# Substitutions in a minibinder against corrinoid adenosyltransferase

The target was corrinoid adenosyltransferase from an unclassified member of the Parcubacteria group.

Target sequence: MSITTKQGDRGETGRFGGGRIAKTDPRICAVGAIDELNSAIGLFSARPDVPAEVRSLIKRIQETCFVIGSHLSVTPSAPDGVYERIPRLGKEDITFLEREIERMEATTSVQRHFILPGGSPAASMCFWIRSVVRRAERDLFKAHAIEPLDEHILAFMNRMSDFWYALGRYLNHLSGTEEVEWQGSN

Starting binder sequence: GDDDDLSDDDKDRRRRYAAWAIFLAYLQQNDLPGTKEYLKALDKFLELKMKNPKANLKDLKKIMDKL

Folding the sequences together gives this model.
């Protein structure tokens, strides 16, 4: 059996479970956005200045992103048993993010002014990843409008934006890096 | 604060997520579709992962090679 396939050569992509849909389909676009997000997270995790405690959080997030991508890829023509094998997101996935946001925010100063995205290299990457999360979320809503997605997927992505912001601020705090406030807003 | 006080059910959920993620990474790296044959390999790998949380992509590859 050939390991390499050429399914993508004709502008069609096999969905997980054997279905085929156009690459411009909103669900395929959303899969691509989740894949891009997960790759960006991988780049962040590879940085030497990311603490070990953060790496364990990131591994869990990346695993969840794979599961989300799977749910976007399932079609009604999928082989029997595919849907049942995909782990389902639940409240626990959202409360995990919420608890970690709370924990990180407990260690950072109260934000009184707009903060320019940046700081340490790891923190700066967090703020970039937040923007990737927001773009992925838009693609998910486009897919949701065509074929409704599980509410837990949408809730998880919404919390991810706050998580990456909180993490960026947390990493600046841990490294002693001064954040740049927007002084010209008034 | 990195203390993981997960219940036994939460630990099982994490292992299932991990097994699924490893399987998808294998399919993606090799540009493979999710066929019934590969889903059966996933079932074997999941069983291994539930018994040994350190089971990884090399272990899945061994199962896939027997197909």
């Amino acid at each position: 059996m050939s390991i390499t396939t050429k399914q993508g050569d004709r502008g069609e992509t096999g969905r997980f479970g054997g279905g085929r849909i156009a690459k411009t389909d909103p669900r395929i676009c959303a899969v691509g956005a989740i894949d891009e997000l997960n790759s960006a997270i991988g780049l962040f995790s590879a940085r030497p200045d990311v603490p070990a405690e953060v790496r364990s959080l990131i591994k869990r997030i990346q695993e969840t992103c794979f599961v989300i991508g799977s749910h976007l890829s399932v079609t009604p023509s999928a082989p029997d048993g595919v849907y049942e094998r995909i782990p389902r997101l639940g409240k626990e996935d959202i409360t995990f993010l919420e608890r970690e946001i709370e924990r990180m925010e407990a260690t950072t100063s109260v934000q009184r002014h707009f903060i320019l995205p940046g700081g340490s290299p790891a923190a700066s990457m967090c703020f970039w990843i937040r923007s990737v999360v927001r773009r992925a979320e838009r693609d998910l809503f486009k897919a949701h409008a065509i074929e409704p997605l599980d509410e837990h997927i949408l809730a998880f992505m919404n919390r991810m934006s706050d998580f990456w912001y909180a993490l960026g601020r947390y990493l600046n705090h841990l490294s002693g890096t001064e954040e740049v406030e927007w002084q010209g807003s008034n | 604060g990195d203390d993981d006080d997960l219940s036994d059910d939460d630990k099982d959920r994490r292992r299932r997520y991990a097994a699924w993620a490893i399987f998808l990474a294998y399919l993606q790296q090799n540009d493979l579709p999710g066929t019934k044959e590969y889903l059966k390999a996933l079932d074997k790998f999941l069983e291994l992962k539930m018994k040994n949380p350190k089971a990884n992509l090399k272990d899945l590859k061994k199962i896939m090679d027997k197909l």

All structures and binding outcomes described here were predicted by computation, and none was measured in an experiment.

## N30→M

The first mutant, N30→M, was about level with the starting design by the score. Neither asparagine nor methionine at this position in the binder's first helix kept a steady contact with the target. The binder was modelled in a different pose, which the contacts at this position did not explain. The starting design remained the running best.

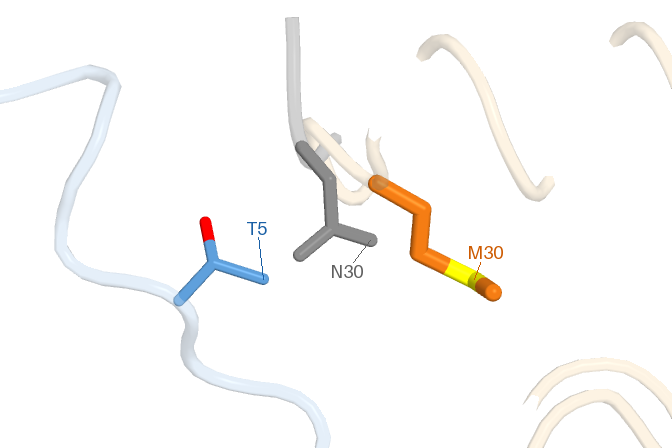
N30→M near target T5, with the old binder laid onto the new pose, the old side chain in gray, the new one in orange and the target residue in blue. The close-ups each come from a single predicted structure, whose polar contacts are dashed; the description keeps to bonds found in a majority of the models.

## G34→I

Replacing binder G34 with isoleucine gave a mutant that was far superior by the score. The glycine, located in a loop, had only grazed target F16 and G17, whereas isoleucine rested against F16. Nearby, binder K36 gained a salt bridge to target D80. A branched hydrocarbon side chain can cover an aromatic ring in a way glycine cannot, which probably contributed to the gain. This mutant became the running best.

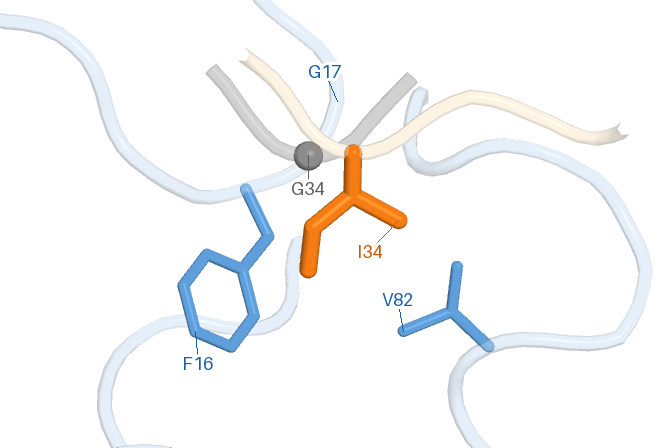
G34→I with target F16, G17 and V82.

## R13→E

By the score, R13→E was far inferior to the running best and was dropped. From the binder's first helix, R13 had formed salt bridges with target E92 and D93 and a hydrogen bond to the backbone of target R88. Glutamate held no lasting contact, plausibly because it brought a negative charge to an acidic patch. The pose shifted, and although some hydrophobic contacts appeared elsewhere, binder Y17 lost its hydrogen bonds to target R88 and D93.

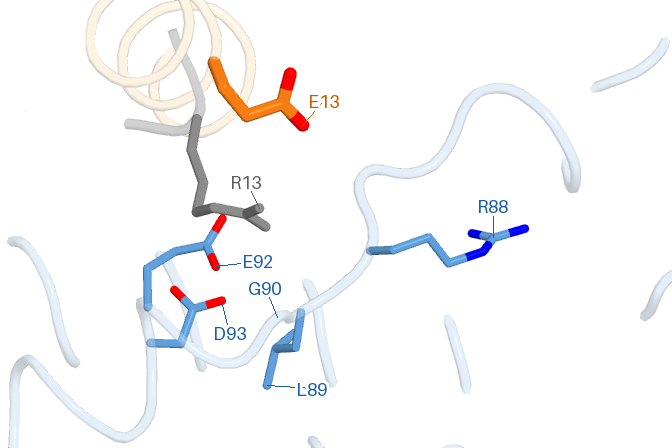
R13→E with target R88, E92 and D93.

## L6→A

L6→A left the score essentially unchanged, and the running best kept its leucine. This binder loop residue had only brushed target R60, and alanine made no regular contact, so there was apparently little to lose by shortening it.

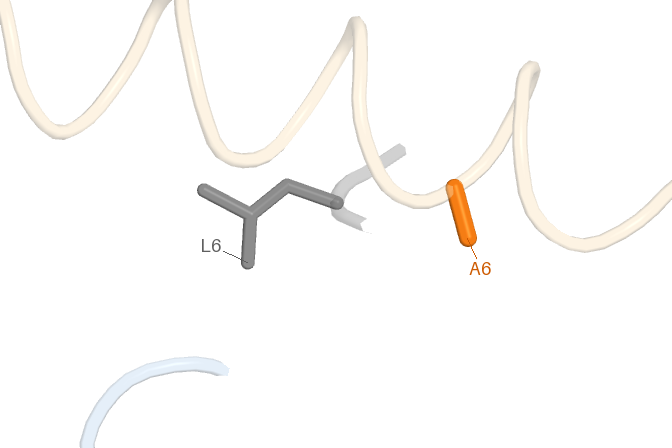
L6→A with the old binder laid onto the new pose and no target residue close enough to draw.

## W20→Y

The W20→Y mutant proved far inferior by the score and was not kept. W20, in the binder's first helix, had nestled among target V67, S70, R85, I86 and P87 while hydrogen bonding to S70. Tyrosine preserved that bond but no longer reached V67, and the salt bridge from binder D10 to target R60 also disappeared. The broad double ring of tryptophan seemed to fit this site in a way a single ring could not.

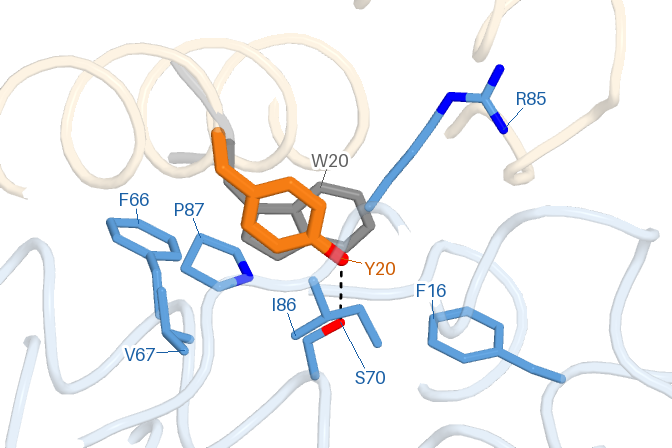
W20→Y among target V67, S70, R85, I86 and P87.

## R13→A

With R13→A, the design was far inferior by the score, so arginine stayed. Alanine gave up the salt bridges to target E92 and D93 and the bond to the target R88 backbone. The pose shifted, and binder Y17 lost its hold on target D93. Since a neutral residue also fared badly, repulsion was unlikely to be the whole story for R13→E. The arginine's own interactions appeared to matter.

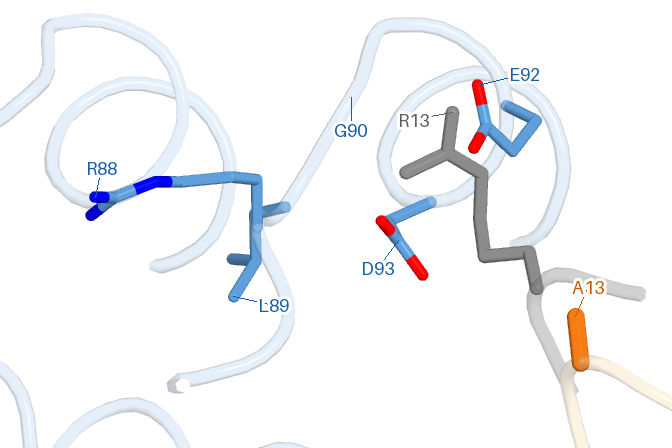
R13→A with target R88, E92 and D93.

## W20→Y/L24→I

The double substitution W20→Y/L24→I was inferior by the score, leaving the running best as it was. This time tyrosine reached the same target residues as tryptophan, including V67. One helical turn along, binder I24 touched target F66 but lacked leucine's contact with target F16. Binder D10 and K36 also lost their salt bridges.

The setback was smaller than with W20→Y alone, suggesting that isoleucine helped. It also hinted that reaching target V67 was not enough for tyrosine to stand in for tryptophan.

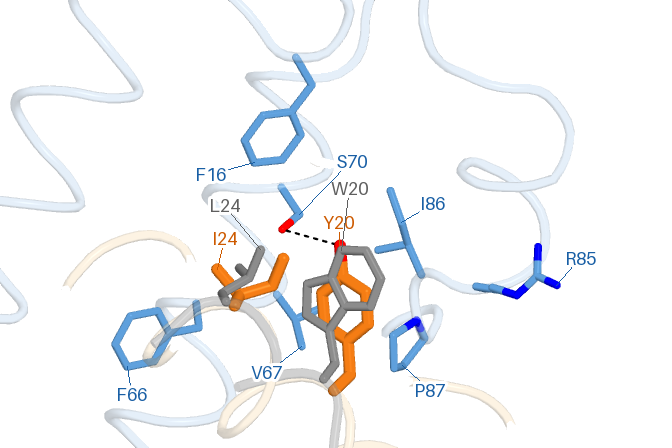
W20→Y/L24→I with target F16, F66, V67, S70 and R85.

## D10→E/L24→I

D10→E/L24→I came out superior by the score, and both substitutions joined G34→I in the running best. The contacts did not explain the gain. In the binder's first helix, E10 lacked the salt bridge that D10 had made to target R60, while I24 kept target F66 and let go of F16. Binder R13 also lost its bond to the target R88 backbone. Neither substitution was tried alone on the running best, so the credit belonged to the pair.

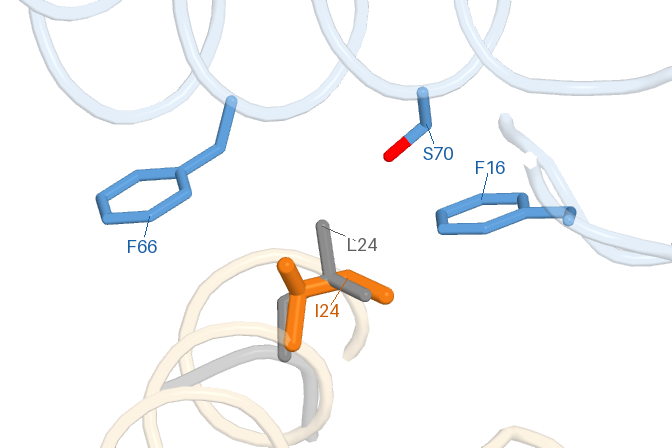
L24→I with target F16, F66 and S70.

## L42→M

Changing binder L42 to methionine made the design far inferior by the score, and the mutant was discarded. Leucine had leaned on target R85 from the second helix, but methionine found no stable partner. Binder K36, in the same helix, lost its salt bridge to target D80. The more flexible methionine may have offered a poorer surface for the long arginine side chain to lie against.

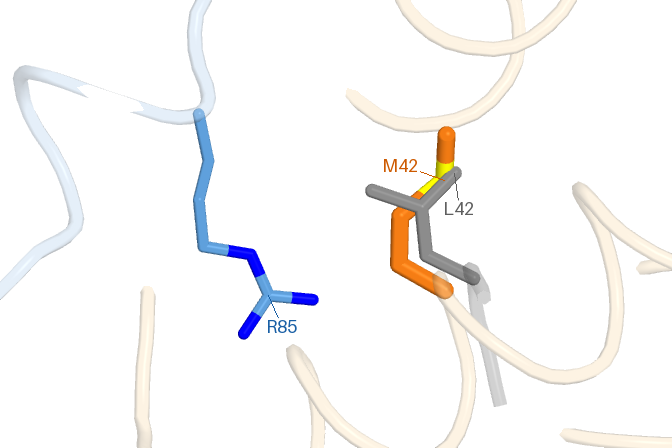
L42→M beside target R85.

## L42→Y

L42→Y was superior by the score and became the running best. Tyrosine lay against target R85 just as leucine had, so no new partner accounted for the difference. An aromatic ring can interact favorably with arginine's flat, positively charged end, which offered one possible reason that tyrosine did better than either leucine or methionine.

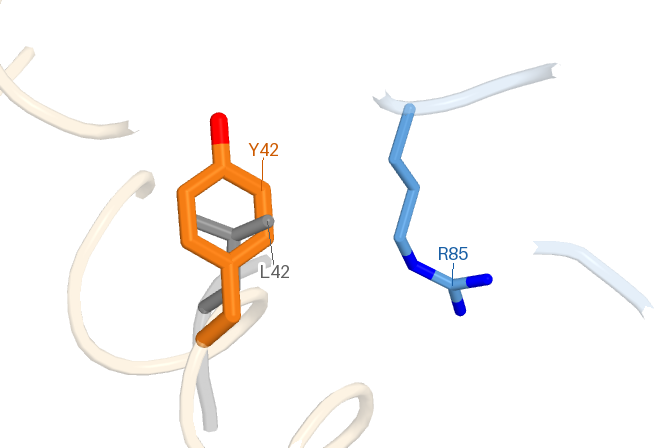
L42→Y beside target R85.

## R14→P

The score placed R14→P as inferior to the running best, and it was set aside. Binder R14 had formed a salt bridge with target D93 and lain alongside target R60 despite their like charges. Proline only skimmed target R60 and E63. Besides removing the salt bridge, it may have strained the first helix, since proline has no backbone amide hydrogen to donate.

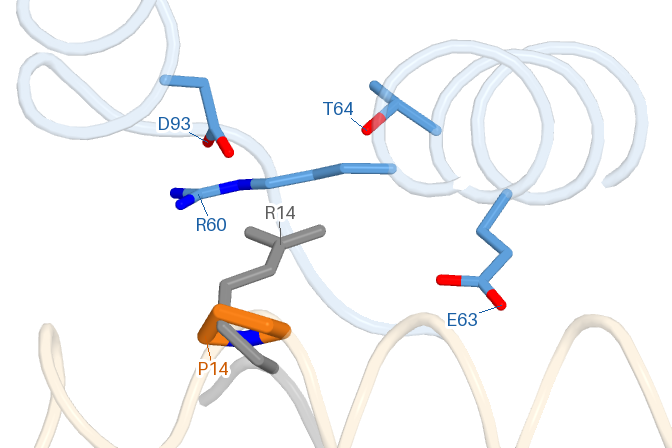
R14→P with target R60, E63, T64 and D93.

## W20→F

Phenylalanine in place of binder W20 was inferior by the score, and tryptophan was retained. The new ring still met target S70, R85, I86 and P87, but it missed V67 and could not hydrogen bond to S70. Binder K36 also parted from target D80. Together with the tyrosine mutants, this suggested that the site favored tryptophan's combination of size, shape and a hydrogen bond donor.

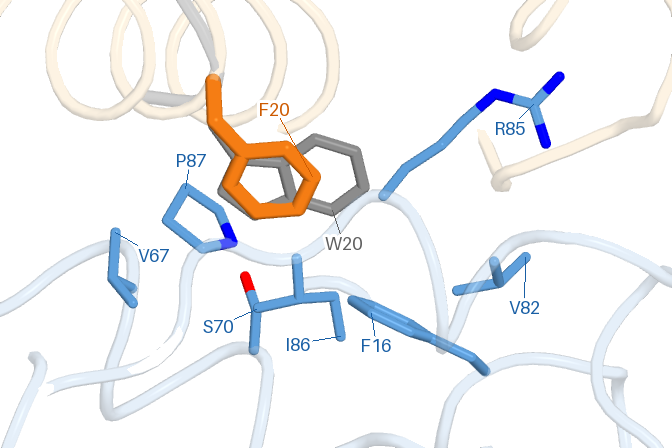
W20→F among target V67, S70, R85, I86 and P87.

## R14→P/A18→R

Combining R14→P with A18→R produced a mutant far inferior by the score, and neither substitution was carried forward. Proline made none of R14's contacts. Binder A18, in the first helix, had been at the edge of contact with target E63, and arginine formed a salt bridge there, but it also came close to the positive charge of target K59. Binder A25 lost touch with target F66. The drop exceeded that of R14→P alone, so arginine's bulk or charge seemed to cost more than its salt bridge returned, at least alongside proline.

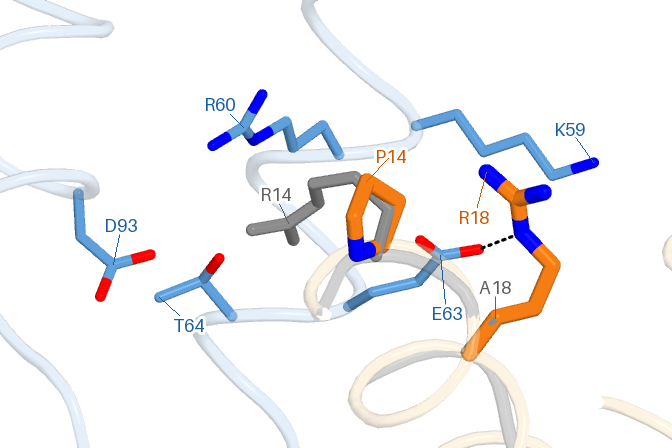
R14→P/A18→R with target K59, R60, E63 and D93.

## A21→L

A21→L was far inferior by the score and went no further. Leucine met the same target residues as alanine, E63 and F66, but its neighbors in the first helix suffered. Binder Y17 lost its bond to the target R88 backbone and its packing against target D93, and binder W20 lost target V67. The larger side chain probably acted as a wedge where the helix needed to sit close.

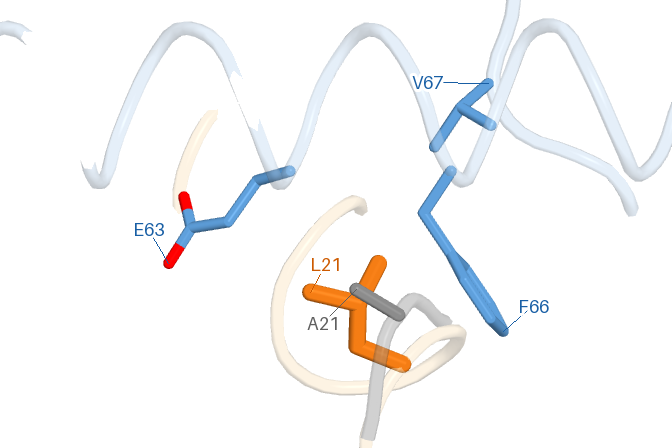
A21→L with target E63, F66 and V67.

## A18→L/I24→M

Judged by the score, A18→L/I24→M was far inferior, and the running best stood. Locally, both binder residues gained contact: L18 pressed against target E63, which alanine had hardly reached, and M24 touched target F16 as well as F66. However, packing was lost between binder R13 and target E92, and between binder Y17 and target D93. Added bulk may have unsettled the helix, though the effects of the two substitutions could not be separated.

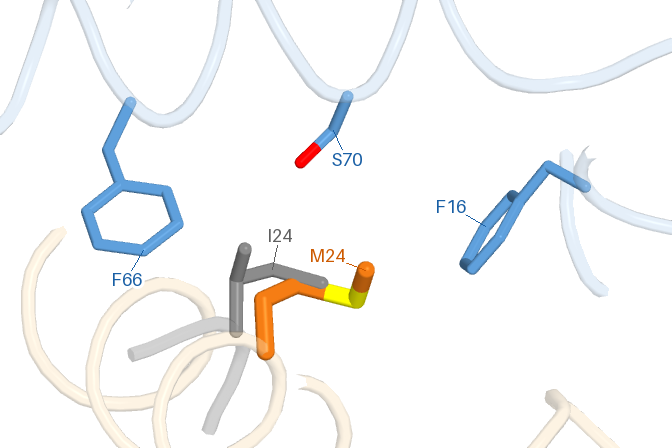
I24→M with target F16, F66 and S70.

## D65→E

D65→E made no appreciable difference to the score and was not adopted. The substitution preserved the charge at a position in the binder's third helix where neither residue consistently engaged the target.

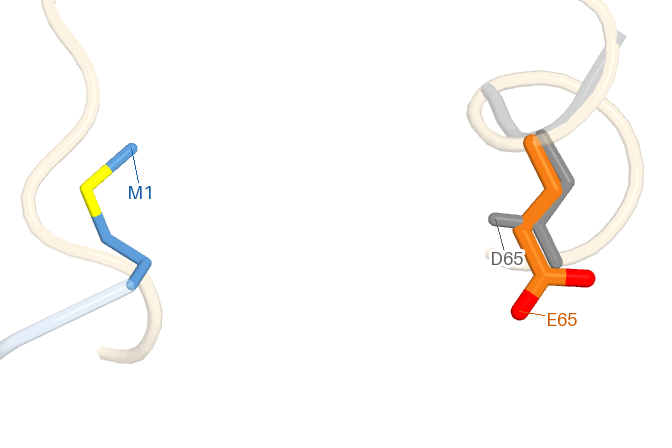
D65→E with target M1.

## The overall best design

The best design carried D10→E/L24→I/G34→I/L42→Y. It was far superior to the start by the score, and its interface was predicted with confidence. In this model, binder E10 did form a salt bridge to target R60 and touched target E92, so its earlier lack of contact was not a fixed feature.

Final binder sequence: GDDDDLSDDEKDRRRRYAAWAIFIAYLQQNDLPITKEYLKAYDKFLELKMKNPKANLKDLKKIMDKL

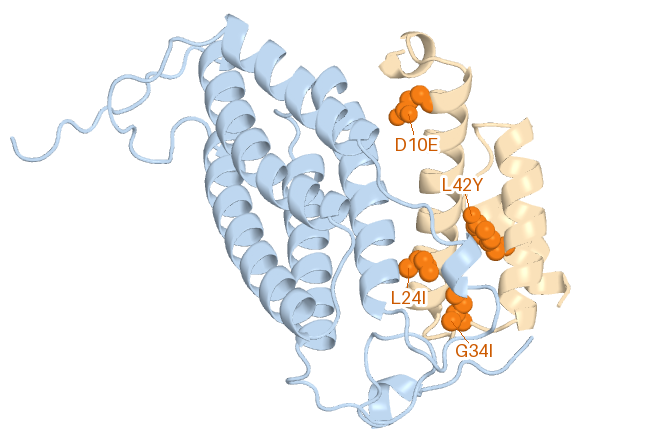
The whole final complex, with the target in pale blue, the binder in pale orange and the side chains that differ from the start as orange spheres.

## What this target wants from a binder

The predictions favored a first helix seated close to the target. Tryptophan at binder position 20 suited the site around target V67, S70 and P87, and arginine at 13 suited the acidic target pair E92 and D93. Binder R14 also reached D93. Binder Y17 was never varied, but its contacts with target R88 or D93 eroded in several of the poorest mutants. Against target F66, the preferred binder residues were a small alanine at 21 and isoleucine at 24, the latter adopted together with glutamate at 10.

Beyond that helix, the predictions favored a hydrophobic side chain at binder position 34 to cover target F16, and tyrosine at 42 against target R85. In the final model, binder L39 and D43 also met R85, while binder K36 paired with target D80. The substitutions tried at binder positions 6, 30 and 65 mattered little.

On the binder, the predictions argued against removing or reversing the charge at 13, shrinking the ring at 20, or placing proline at 14 or methionine at 42. They also disfavored leucine at 21 and both combinations that enlarged position 18, where new local contacts came with losses elsewhere along the helix.